The target was a DksA C4-type domain-containing protein from Chloroflexota.

Target sequence: MGRWLSAEQVRAVAAVMRLFVEDDLANGVSPTRGLWCDACERVRPAPGFIRYEQRQVCNACATEYEIQRARGLVRSIKEYLTAIRARRNAERP

Starting nanobody sequence: QVQLQESGGGSVQPGGSLTLSCAASGYIFSRHAVGWFRQAPGKENEGVAAITSKGDRTTYADSVKGRFTISRDNAKDTVYLRMNSLKPEDTAIYYCASRVRRPGEPVYDMYWGQGTQVTVSS

All structures and effects on binding described here were computed, not measured.

The first variant, Y108A in the binder's CDR3, was predicted to bind more tightly and became the baseline. Tyr108 had lain against the target's Asp24 and hydrogen-bonded to it. Alanine gave up both contacts but kept the backbone hydrogen bond to target Arg51. Binder Arg101 now formed a salt bridge with Asp24, suggesting that removing the ring admitted a charged partner.

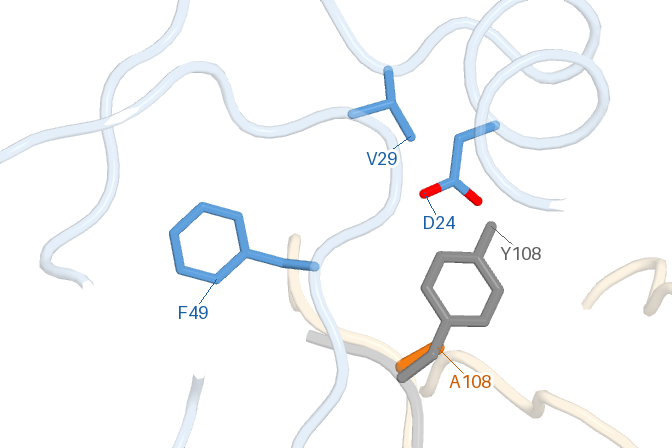
Y108A near target Asp24, Val29 and Phe49, with the old side chain gray, the new one orange and target residues blue. Dashes in these pictures mark polar contacts in a single prediction; some don't hold up in repeat predictions, and the text doesn't count them.

Together, R31Y, R57P, R99M and V107T were predicted to weaken binding. In CDR3, Met99 still met target Phe20 and Ile50 but lacked arginine's salt bridge to Asp24, while Thr107 lost valine's packing against target Ile50 and Arg51. The bridge from CDR2 position 57 to target Glu22 also disappeared. No single change could be blamed.

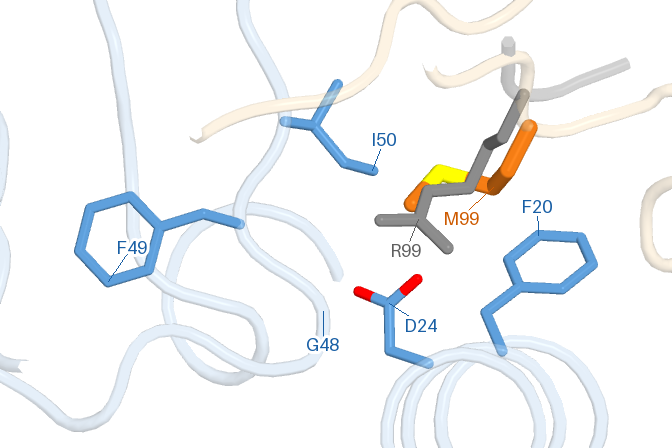
R99M among target Phe20, Asp24, Gly48 and Ile50.

A variant carrying A33F, T52Y, S53G and D109E was predicted to bind far more weakly. Binder Ala33 in CDR1 and Thr52 and Ser53 in CDR2 had surrounded target Asp23, with serine supplying hydrogen bonds. These bonds vanished, and neither new ring packed against Asp23, so the site probably suited small residues. Glu109 preserved the salt bridge to target Arg51.

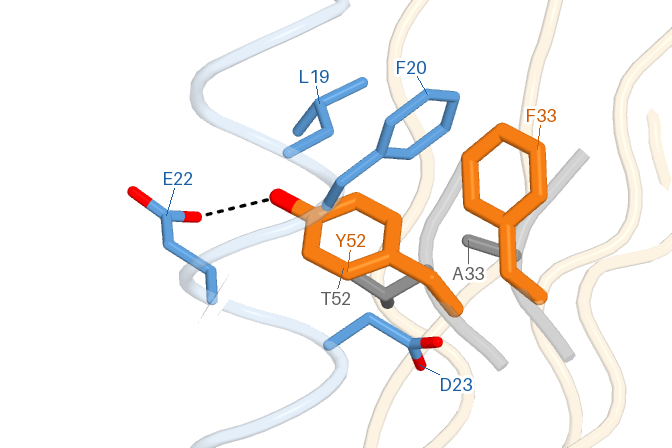
A33F and T52Y beside target Leu19, Phe20, Glu22 and Asp23.

P106I left predicted binding about the same, and the baseline stood. This CDR3 proline had rested against target Arg33 and Leu35, whereas isoleucine met only Arg33, a difference that seemed to matter little.

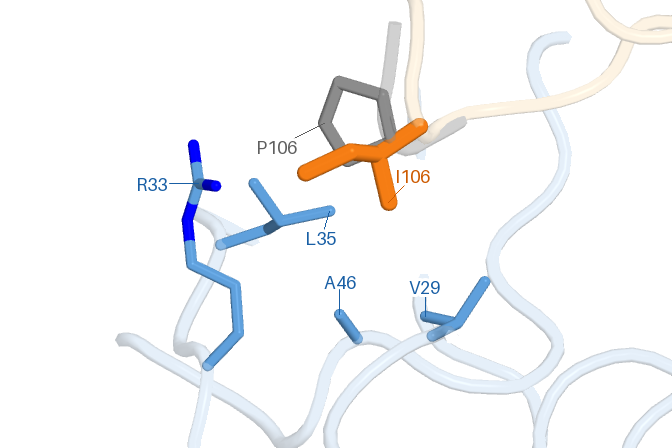
P106I next to target Arg33 and Leu35.

The calculation disfavored V107L. Binder Val107 had nestled among target Phe49, Ile50, Arg51 and Gln56, and leucine reached Leu35 at the expense of Ile50. Since both side chains are hydrophobic, shape was the likely cause, with the shorter valine fitting better along the target's strand.

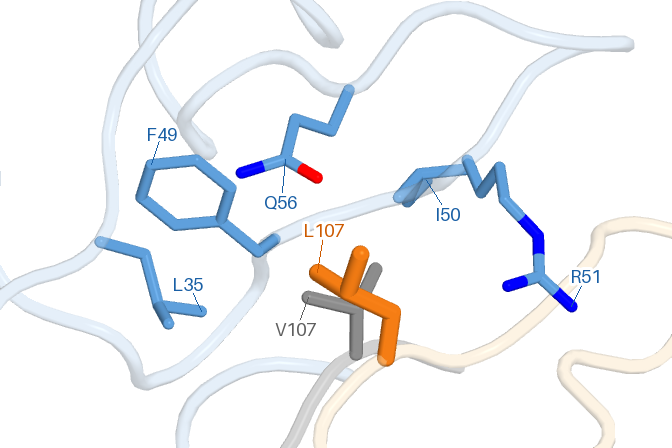
V107L with target Leu35, Phe49, Ile50, Arg51 and Gln56.

R99L made no appreciable difference to predicted binding and was not kept. Leucine retained the packing against target Phe20 and Ile50 but lost arginine's salt bridge to Asp24 and its hydrogen bonds to the target backbone. Those polar contacts may have done little more than repay the cost of burying a charge.

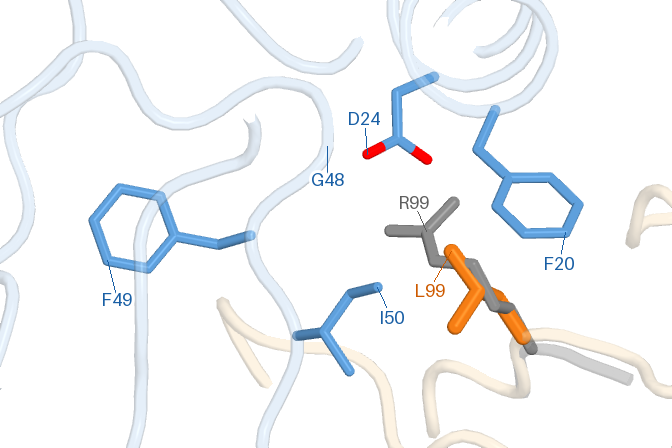
R99L facing target Phe20, Asp24 and Ile50.

The combination of R31Q, A50E, T52V and S53F was strongly disfavored by the calculation. The complex could not be modelled reliably, so the new contacts were unknown. In the baseline, binder Ala50 had touched the hydrophobic Val16 and Leu19 of a target helix, and Ser53 had hydrogen-bonded to target Asp23 and Asn27. A charge at the former site and a bulky ring at the latter were plausible liabilities.

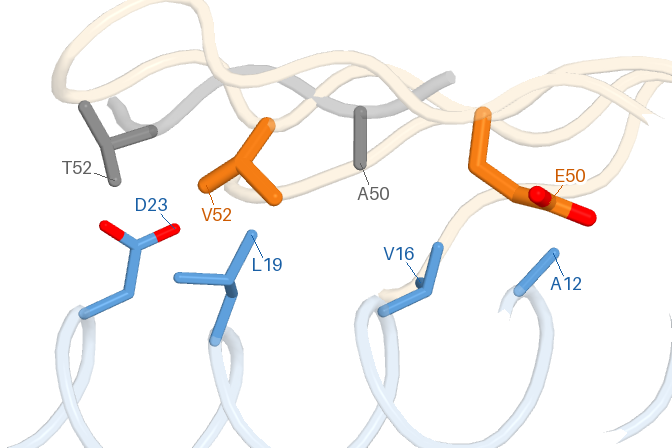
A50E and T52V with target Val16, Leu19 and Asp23.

R99Y, R102L, P106I and D109S, all in CDR3, were jointly predicted to strengthen binding, and all four entered the baseline. Tyr99 lay against target Phe20, Asp24, Gly48 and Ile50, and hydrogen-bonded to Asp24 and the Phe49 backbone. Ser109 gave up a salt bridge to target Arg51, Ile106 kept proline's partners, and position 102 still made no lasting contact. Tyrosine's pairing of a broad ring with an uncharged polar tip offered an explanation, although its contribution was not isolated.

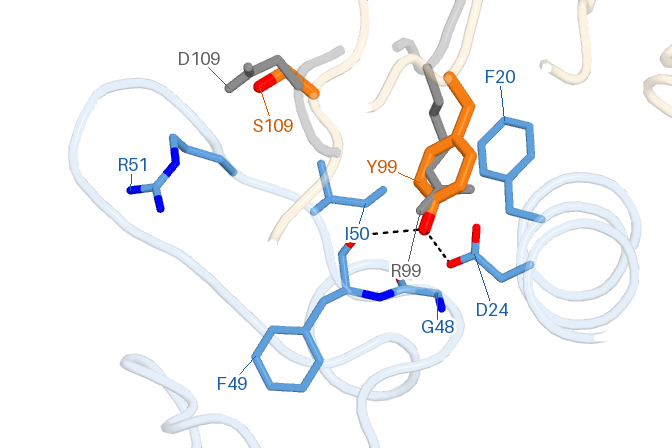
R99Y and D109S amid target Phe20, Asp24, Phe49, Ile50 and Arg51.

With A33M, I51L, S53D and R57T, the nanobody was predicted to bind much more weakly. Binder Asp53 put a negative charge beside target Asp23, where serine had made hydrogen bonds, and Met33 lost alanine's backbone hydrogen bond to the same residue. Repulsion and lost bonding probably both contributed. Position 51 had scarcely met the target, while Thr57 lacked the bridge to target Glu22.

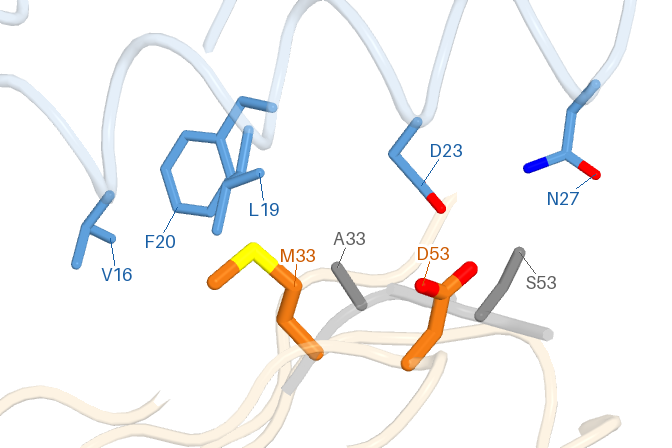
A33M and S53D near target Leu19, Phe20, Asp23 and Asn27.

The set R31N, K54R, Y99H and R101W was predicted to weaken binding. Target Asp24 lost two partners: binder His99 no longer reached it as tyrosine had, and Trp101 exchanged arginine's salt bridge for contact with target Val29. Hydrogen bonds from binder positions 31 and 54 to target Asn27 went too, so the cost may have been shared.

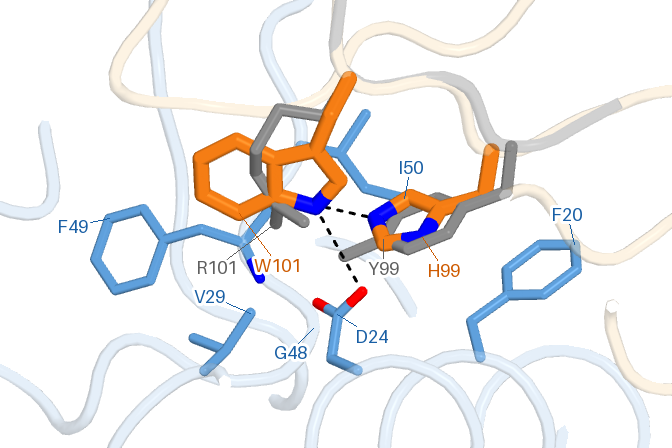
Y99H and R101W around target Phe20, Asp24, Val29 and Ile50.

M110L was favored by the calculation and joined the baseline. Methionine at this CDR3 position had packed only against target Phe20, whereas leucine engaged both Phe20 and Ile50. Its branched side chain apparently fitted better into the hydrophobic patch between the target's helix and strand.

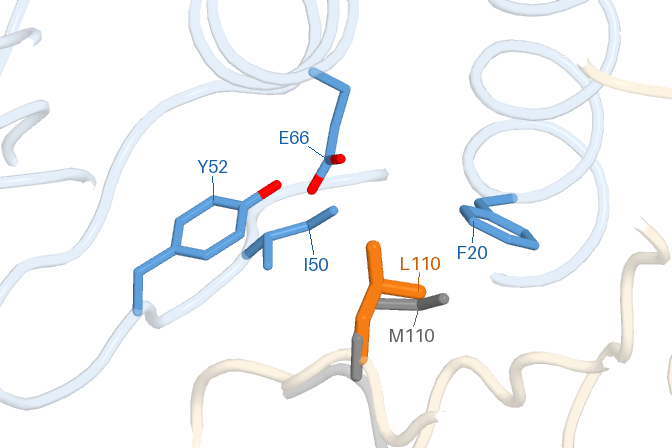
M110L beside target Phe20, Ile50 and Tyr52.

Predicted binding was essentially unchanged by E105D, which was not adopted. Either acid at this CDR3 position formed a salt bridge with target Arg51, so the pairing seemed to tolerate a shorter side chain.

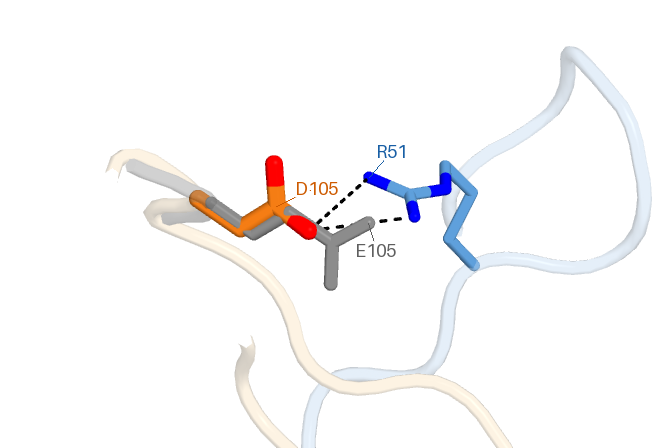
E105D opposite target Arg51.

The R101F variant was predicted to bind more weakly. Phenylalanine touched target Asp24 but could not replace arginine's salt bridge, and binder Tyr99 lost a hydrogen bond to the backbone of target Gly48. Like the earlier variant containing Trp101, this suggested that the acidic site preferred a positive charge at position 101 to a ring.

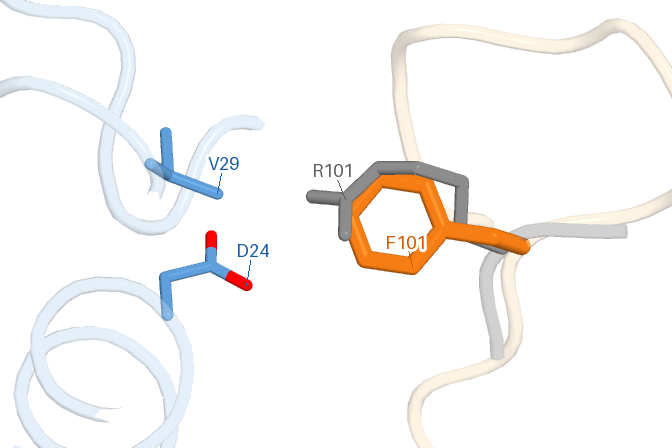
R101F near target Asp24 and Val29.

T58Y, in CDR2, was neutral in the calculation and was left out. Threonine and tyrosine both merely grazed target Leu19, so the larger side chain added no evident packing.

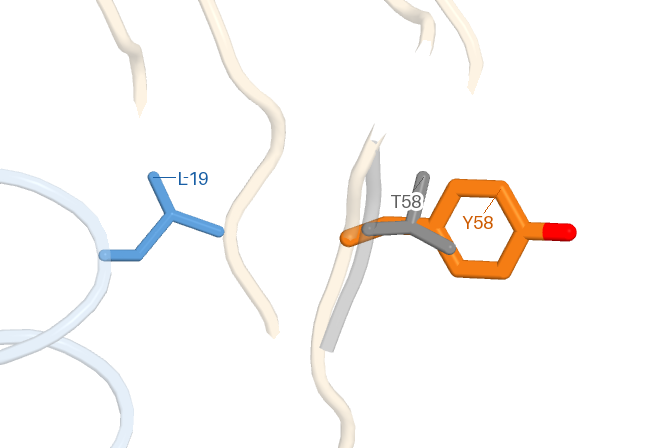
T58Y alongside target Leu19.

Restoring four starting residues through Y99R, I106P, A108Y and S109D was predicted to weaken binding greatly. Binder Arg99 and Asp109 regained their salt bridges to target Asp24 and Arg51, respectively. However, Tyr108 again lay against Asp24, and the bridge from binder Arg101 disappeared. This mirrored the first variant and supported the idea that a ring at 108 excluded Arg101, though the other changes may have added to the loss.

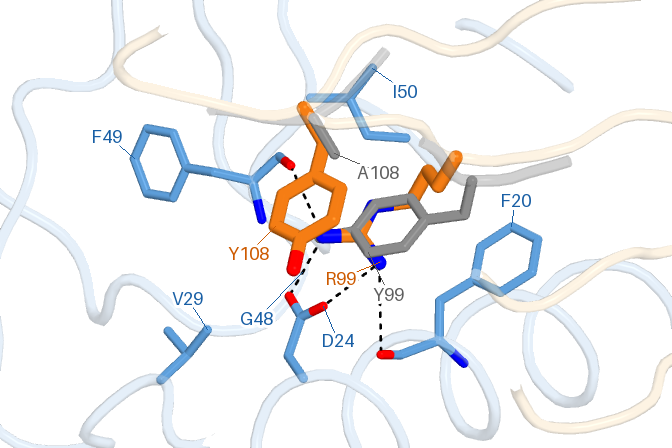
Y99R and A108Y among target Phe20, Asp24, Val29 and Phe49.

The calculation disfavored L110F. The ring kept leucine's contacts with target Phe20 and Ile50 and added Tyr52, while binder Glu46 lost contact with target Gln9. The contacts did not clearly explain the result, but phenylalanine may have been too large for the site.

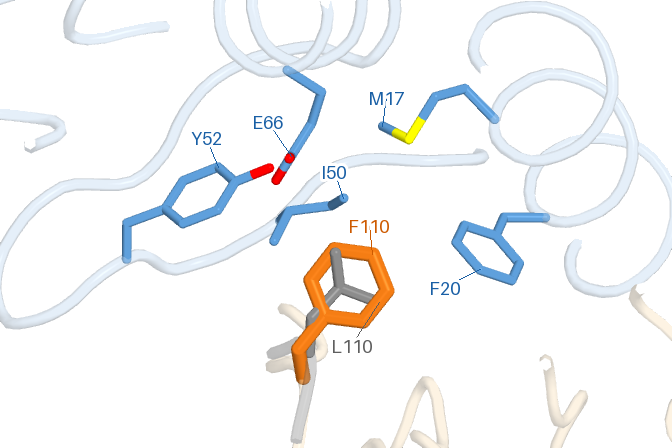
L110F with target Met17, Phe20, Ile50 and Tyr52.

The R57H variant was predicted to bind about as tightly as the baseline, which was retained. Histidine lost the salt bridge to target Glu22 and only brushed that residue and Leu19, implying that the bridge contributed little.

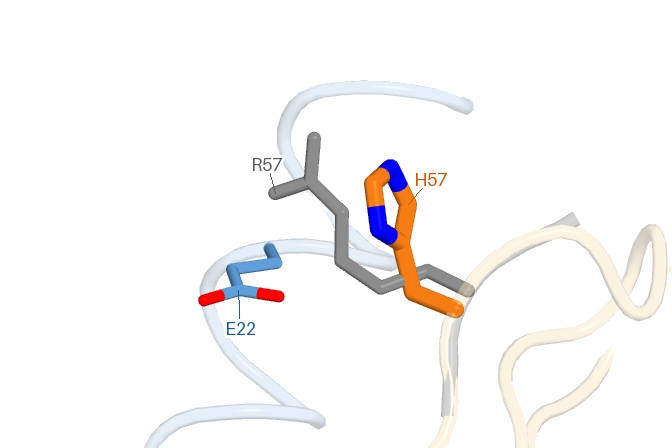
R57H next to target Glu22.

R57I also had little effect on predicted binding and was not kept. Isoleucine likewise replaced the bridge with glancing contacts to target Leu19 and Glu22. Two dissimilar substitutes thus pointed to a permissive position, perhaps because water competed for the charged pair.

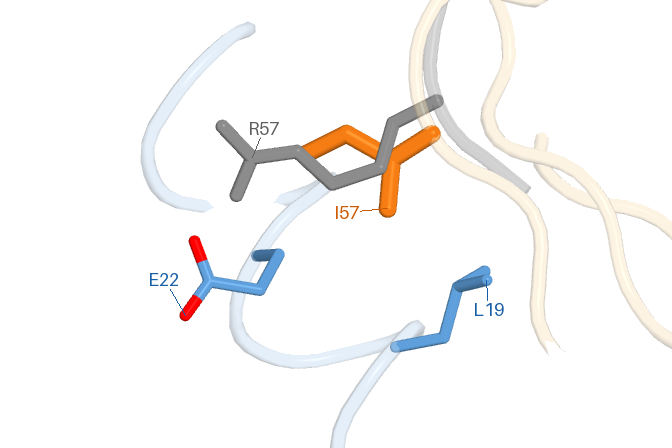
R57I beside target Leu19 and Glu22.

The best design overall carried R99Y, R102L, P106I, Y108A, D109S and M110L, all in CDR3. Its interface was modelled with confidence, and it was predicted to bind far more tightly than the starting nanobody.

Final sequence: QVQLQESGGGSVQPGGSLTLSCAASGYIFSRHAVGWFRQAPGKENEGVAAITSKGDRTTYADSVKGRFTISRDNAKDTVYLRMNSLKPEDTAIYYCASYVRLPGEIVASLYWGQGTQVTVSS

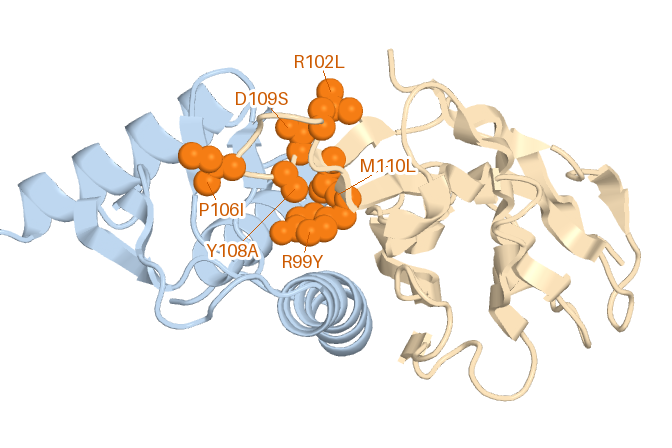
The final complex, with the target pale blue, the binder pale orange and side chains that differ from the start as orange spheres.

The predictions favored a binder that covered the target's Phe20 and Ile50 while giving polar partners to its Asp23 and Asp24. In CDR3, single changes supported leucine at 110 and valine at 107 for closely fitted packing, arginine at 101 for the bridge to Asp24, and a small alanine at 108, whose backbone paired with target Arg51. Tyr99 spanned the hydrophobic patch and Asp24, but was favored only as part of a group. Along the target's helix, the preferred designs kept the binder's small Ala33, Ala50 and Thr52 and its hydrogen-bonding Ser53, though these too were tested only in combinations.

Binder positions 57, 58 and 106 tolerated substitution, and 105 accepted either acid. The calculations argued against rings at 101, 108 or 110, a longer side chain at 107, and sets of changes that brought bulk or negative charge close to the target's Asp23.